Q: The target is an ArnR1-like winged helix-turn-helix domain-containing protein from Methanosarcinales, possibly just one domain of it: MEEDYDELDDLIMQKPSEGDRVRMEHEMLDKAASHPIRRQIVISIGVFGKAEAGIKAEVETDDNTLKYHMDFLKNANIVVIKEDLFRLTDSGVDMLASIKSHKE

The starting design is an 83-residue minibinder: SEEEEKEKIVKKLEDQSEKLKKNPESPEEFQKIIDLFKELKKKFPEDLRTVFRYFYKLYKPYYKIWKKKDPELYEELKNLLKN

Predicted structure:
Amino acid sequence: MEEDYDELDDLIMQKPSEGDRVRMEHEMLDKAASHPIRRQIVISIGVFGKAEAGIKAEVETDDNTLKYHMDFLKNANIVVIKEDLFRLTDSGVDMLASIKSHKE
Amino acid sequence: SEEEEKEKIVKKLEDQSEKLKKNPESPEEFQKIIDLFKELKKKFPEDLRTVFRYFYKLYKPYYKIWKKKDPELYEELKNLLKN
């Protein structure tokens, strides 16, 4: 049995090893994307990353609410902090793409 | 500025990917996408993989037809990620 394999998939896409893991990952991303503030945070960070001040300027909510949802995203491995920038992980990029796809 | 230039490239990629979606067998439209990713690699190599993953997730069926239609051009796209 030969799968329709493309080297590009390996270069750019994480390959979950099993169907159960893929389903659980999709369910976590769906849950993360269910809240409008978390969607706004991911959109604000974008593919290039953004400093905290920029995120606060674009996601107009109070500091406690922002911290709560940002902690959720960090714990879900959707967002990381590197060199004082918030950046999207591969999962975060997938969430951003899902948000864009839903609006179109 | 650097941020404006990055955002302009991404906007062009979005517009061009939508054109390819409307005209999926156009080599001209696919070549323009490759040229934009080459520009991104040249100017902002550290962002190439992340931006490519975003667009690949959104437009995968429209990029993958080129594996058969023009394998040399598709290989050019893959080679951008191998550095």

Where do they meet?

A: The binder's third helix lies across the target's V47/F48 loop and its helical stretch from D90 to K100. Other binder residues reach the target's acidic N-terminal region, around L8 and I12. All structures and binding outcomes here are computed, not measured. Edited residues belong to the binder and the partners they touch to the target, and the baseline is the best design so far.

Q: The first trial is E18Q/R49E. E18 has no steady partner, while R49 touches I12 and forms a salt bridge with D90. Is predicted binding worse?

A: Yes, it is worse. Neither new residue keeps a steady contact. An acid probably suits D90 poorly, though the edits aren't separated.

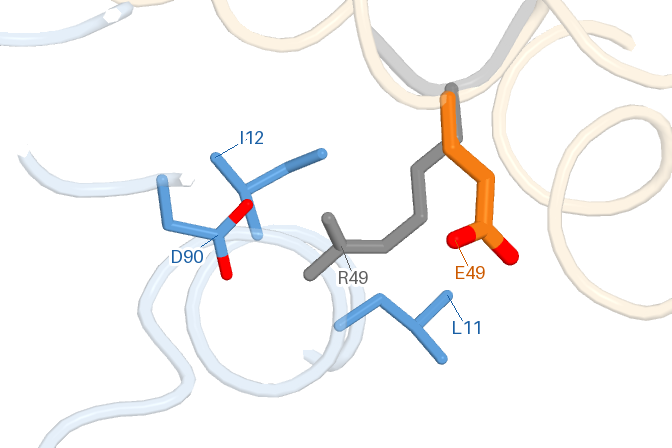
R49E near target L11, I12 and D90, with the old side chain gray, the new one orange and target residues blue. The close-ups each come from a single predicted structure, whose polar contacts are dashed; the text counts only contacts that most of the models share.

Q: In helix 1, V10 touches F48. Does V10F undermine predicted binding?

A: No, it builds on it and becomes the baseline. F10 reaches both V47 and F48, likely covering this hydrophobic loop better. Binder K57 also gains a salt bridge to D94.

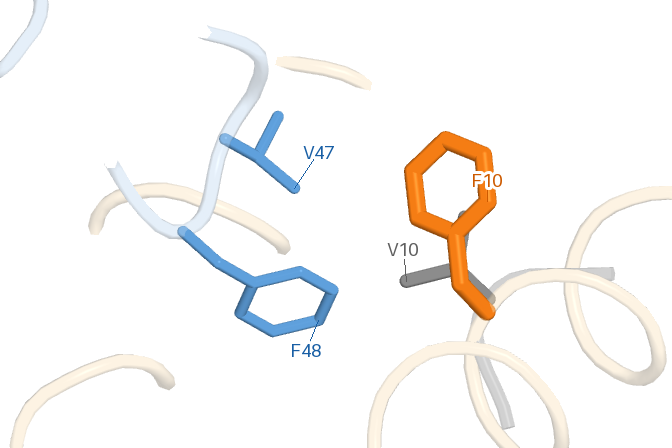
V10F with target V47 and F48.

Q: In helix 5, K78 pairs with the target's E7 and touches L8. Which way does K78L move predicted binding?

A: It stays about level, so the baseline stands. Leucine rests against E7, L8 and L11, perhaps offsetting the lost salt bridge.

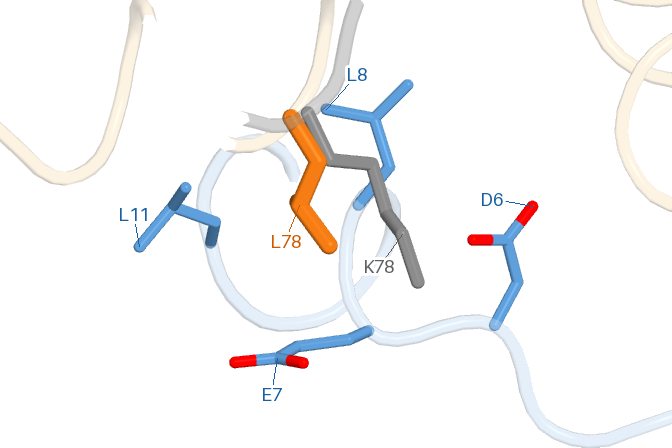
K78L with target D6, E7, L8 and L11.

Q: In helix 3, K57 touches M13 and bridges to D94. Would predictions prefer K57H?

A: No, the baseline does better. Histidine touches D94 and A97 and hydrogen-bonds to S98, but its ring may fit awkwardly here.

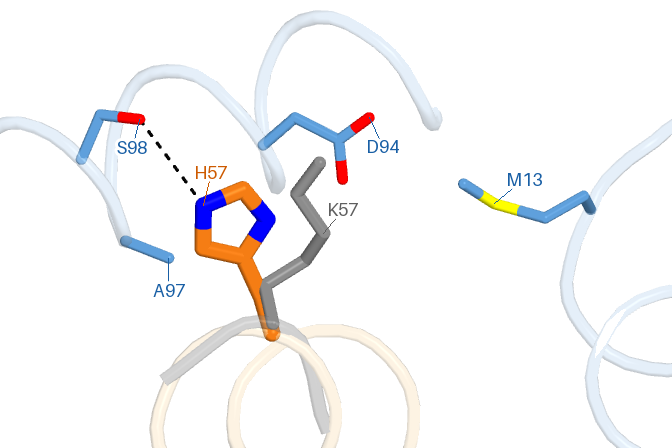
K57H with target M13, D94, A97 and S98.

Q: F10 covers V47 and F48, S17 has no steady partner, and L58 touches A97 and S101. Is F10V/S17Y/L58K bad news for predicted binding?

A: Yes, it is. V10 loses V47, Y17 finds no partner, and K58 meets K100 instead. Undoing the earlier gain at position 10 plausibly contributes.

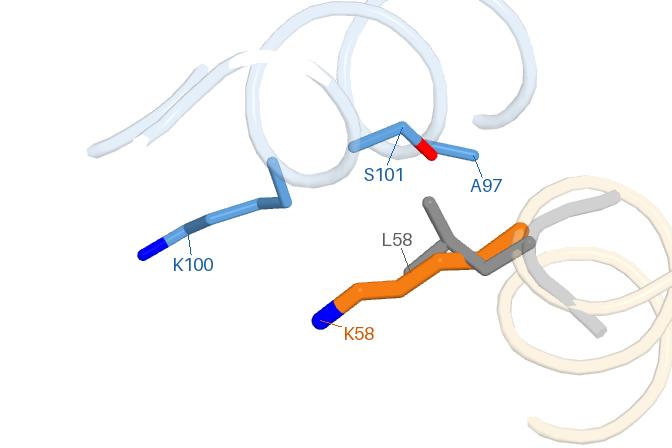
L58K with target A97, K100 and S101.

Q: K6 touches F48. In helix 3, R53 touches I12 and V93 and bridges to D90 and D94, while Y54 lies against V47, L96, A97 and K100. Is K6E/R53K/Y54W predicted to bind worse?

A: Yes, far worse, and its placement on the target becomes uncertain. Lysine may not span both aspartates, and tryptophan may crowd the site, but no single edit can be blamed.

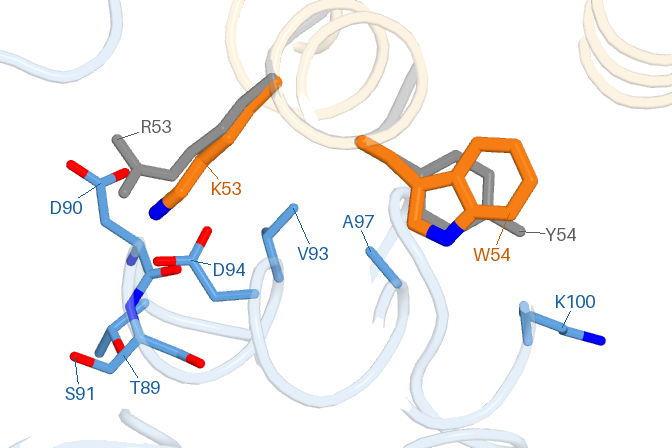
R53K and Y54W laid onto the earlier design's pose, near target D90, V93, D94, A97 and K100.

Q: F52 touches L8 and I12, Y74 touches L8 and hydrogen-bonds to D6, and K78 pairs with E7. Does F52G/Y74M/K78L undermine modelled binding?

A: No, it keeps pace, and the baseline stays. G52 only grazes I12, M74 keeps L8, and L78 reaches L8, L11 and I12. Leucine may compensate for the missing ring, or this patch may matter little.

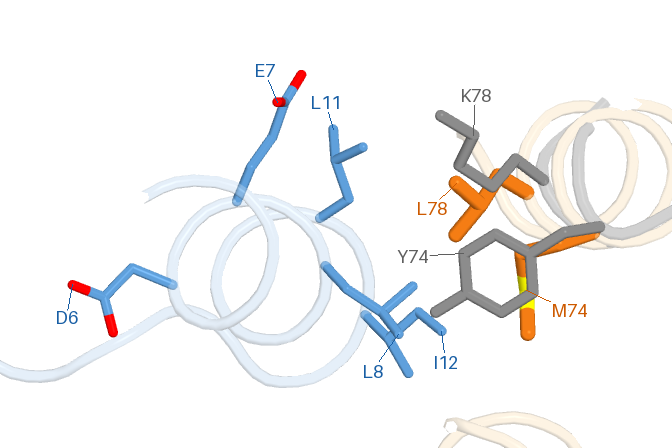
K78L and Y74M with target D6, E7, L8, L11 and I12.

Q: F52W puts a larger ring where phenylalanine meets L8 and I12. Which way does predicted binding go?

A: It stays put, as does the baseline. Tryptophan touches the same residues, so the extra bulk apparently adds little.

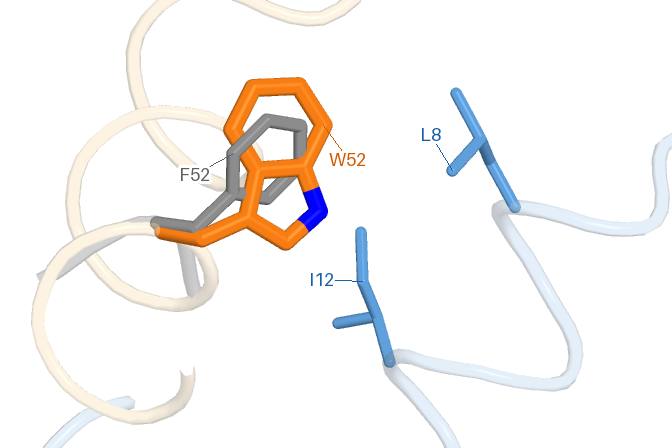
F52W with target L8 and I12.

Q: R53 bridges to both D90 and D94. Would R53E be preferred in the predictions?

A: No, the baseline does far better. Glutamate still touches I12, D90 and V93, but puts negative charge beside both aspartates. Attraction has probably become repulsion.

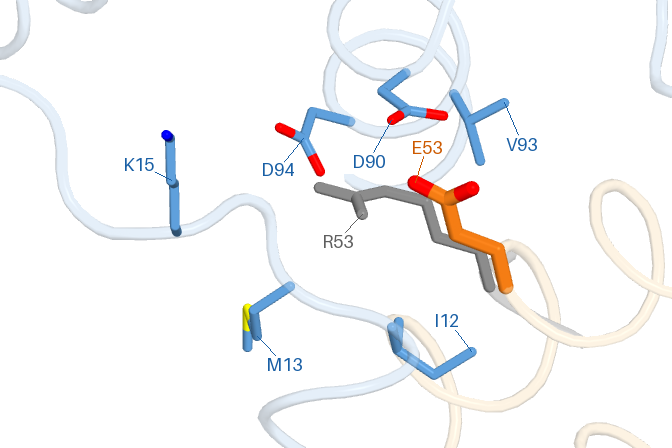
R53E with target I12, D90, V93 and D94.

Q: K57V replaces the lysine that touches M13 and pairs with D94. Is that bad news for predicted binding?

A: Neither good nor bad, so it isn't kept. Valine touches M13 and A97. The salt bridge seems dispensable, so its loss alone is unlikely to explain the histidine result.

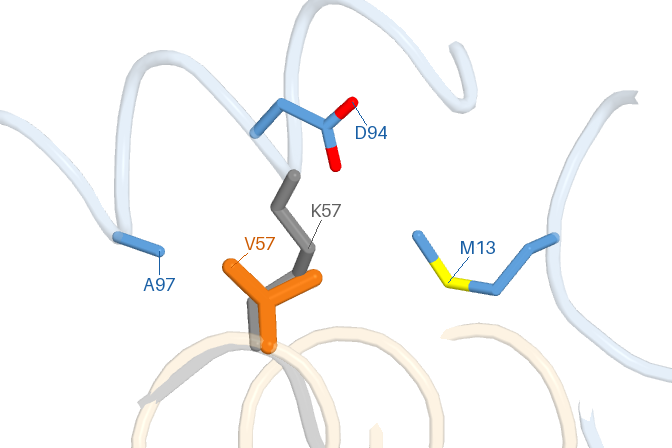
K57V with target M13, D94 and A97.

Q: Y54 sits against V47, L96, A97 and K100. Is Y54Q expected to bind worse?

A: Yes, far worse, with no reliable bound arrangement. Flexible, polar glutamine probably cannot fill this largely nonpolar space as tyrosine does.

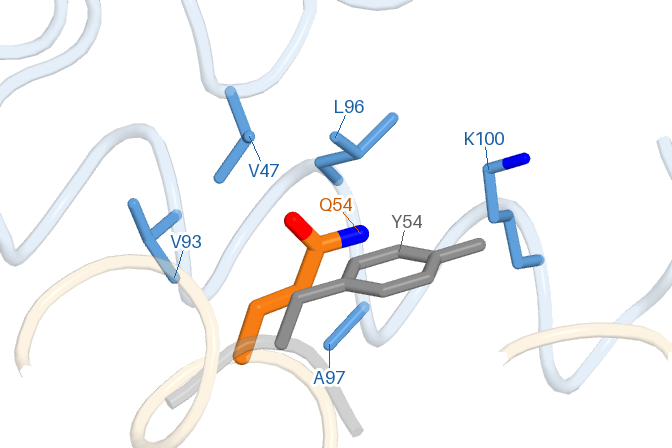
Y54Q with target V47, V93, L96, A97 and K100.

Q: In helix 3, V51 touches V47 and F48. Does V51D undermine predicted binding?

A: Yes, severely, and the binder's position is again uncertain. Burying a charge against hydrophobic side chains likely costs too much.

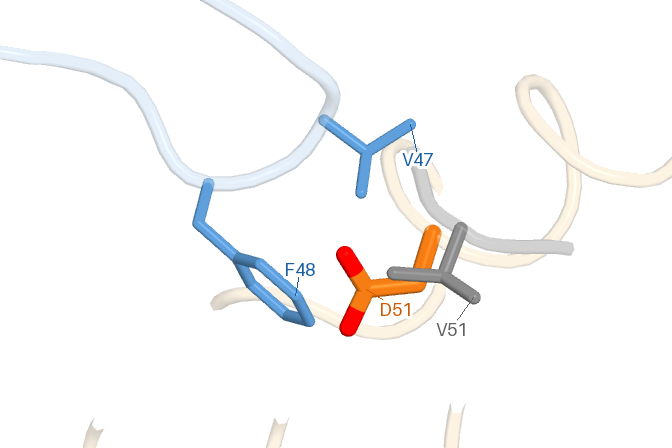
V51D laid onto the earlier design's pose, with target V47 and F48.

Q: L58 touches A97 and S101, and K60, in a loop, pairs with D9. Which way does L58R/K60E move predicted binding?

A: Upward, making a new baseline. R58 lies against K100, E60 sits near the like-charged D9, and binder K57 loses its salt bridge. These contacts don't explain the gain, and neither edit is isolated.

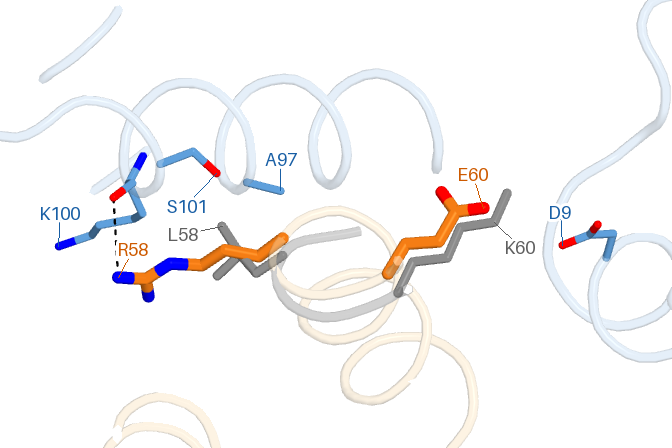
L58R and K60E with target D9, A97, K100 and S101.

Q: Y54F removes the hydroxyl from the ring touching V47, L96, A97 and K100. Would predictions prefer it?

A: No, the baseline does better. Phenylalanine keeps all those partners. The hydroxyl appears to help, although the contacts don't show how.

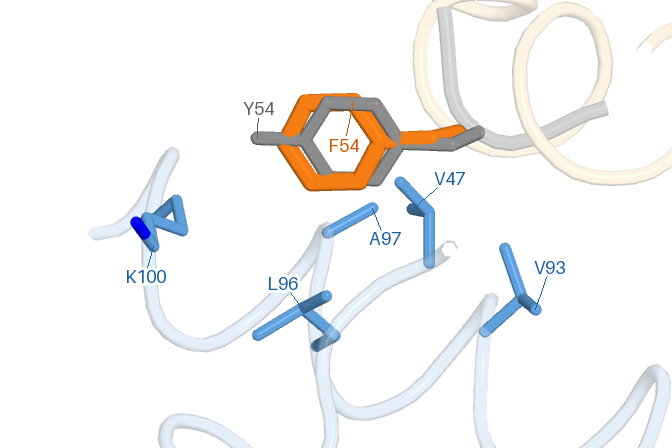
Y54F with target V47, V93, L96, A97 and K100.

Q: E60 is near D9, K64 in helix 4 touches D6 and pairs with D9, and K78 pairs with E7. Is E60N/K64A/K78M bad news for predicted binding?

A: No, it's good news, and all three edits are kept. N60 and A64 have no steady partners, and M78 only brushes L8. Relieving repulsion from D9 may help, but the edits come together. The lost salt bridges seem expendable.

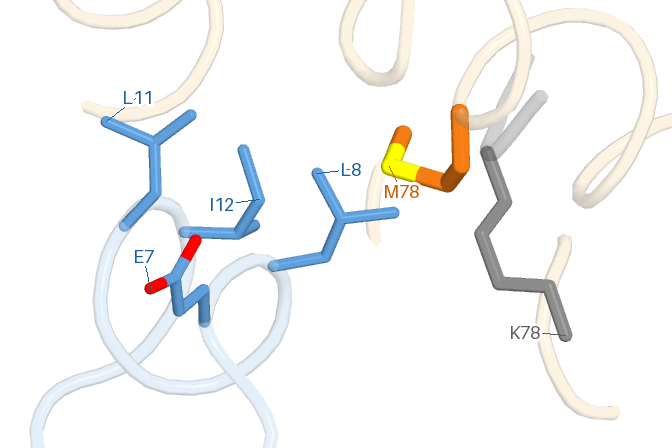
K78M with target E7, L8, L11 and I12.

Q: F10 covers V47 and F48, while R58 now touches A97 and K100 and makes a backbone hydrogen bond with S101. Is F10W/R58M predicted to bind worse?

A: Yes, far worse. W10 keeps both partners, and M58 keeps A97 and K100 without that hydrogen bond. Tryptophan may be too bulky, or arginine may matter, but the contacts don't account for so large a drop.

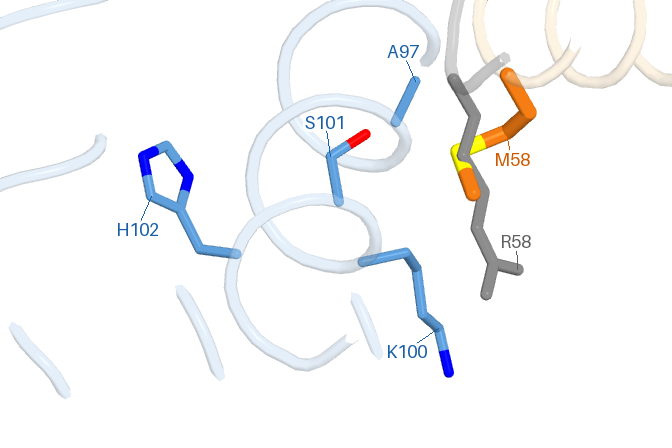
R58M with target A97, K100, S101 and H102.

Q: Which design is best overall?

A: The one carrying V10F/L58R/K60N/K64A/K78M. It is predicted to bind far better than the start, with a confidently modelled interface.

Its sequence is: SEEEEKEKIFKKLEDQSEKLKKNPESPEEFQKIIDLFKELKKKFPEDLRTVFRYFYKRYNPYYAIWKKKDPELYEELMNLLKN

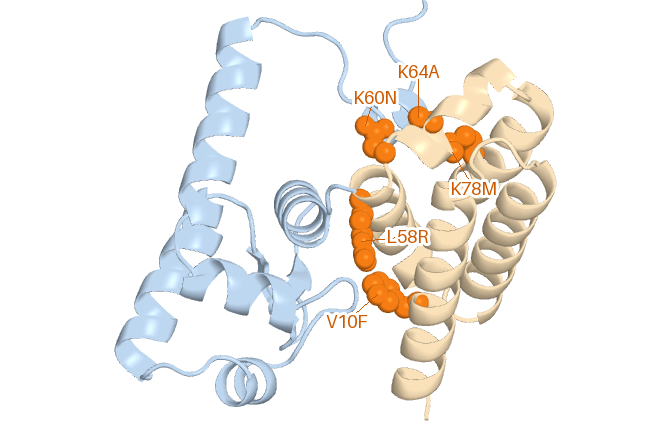
The final complex, with the target pale blue, the binder pale orange and side chains that differ from the start as orange spheres.

Q: What does this target want from a binder?

A: The predictions favor hydrophobic cover for its V47/F48 loop, supplied by binder F10 and V51. They favor tyrosine at binder position 54, against the target's V47, L96, A97 and K100, and arginine at 53, bridging D90 and D94. Binder R49 beside D90 and R58 beside K100 also look worth keeping, though neither is tested alone.

Binder positions 52 and 78 are tolerant, and 57 accepts lysine or valine. The best design keeps no steady hold on the target's N-terminal region, so salt bridges there seem optional.

The predictions argue against acids facing D90 and D94, aspartate at binder position 51, histidine at 57, and glutamine or even phenylalanine at 54.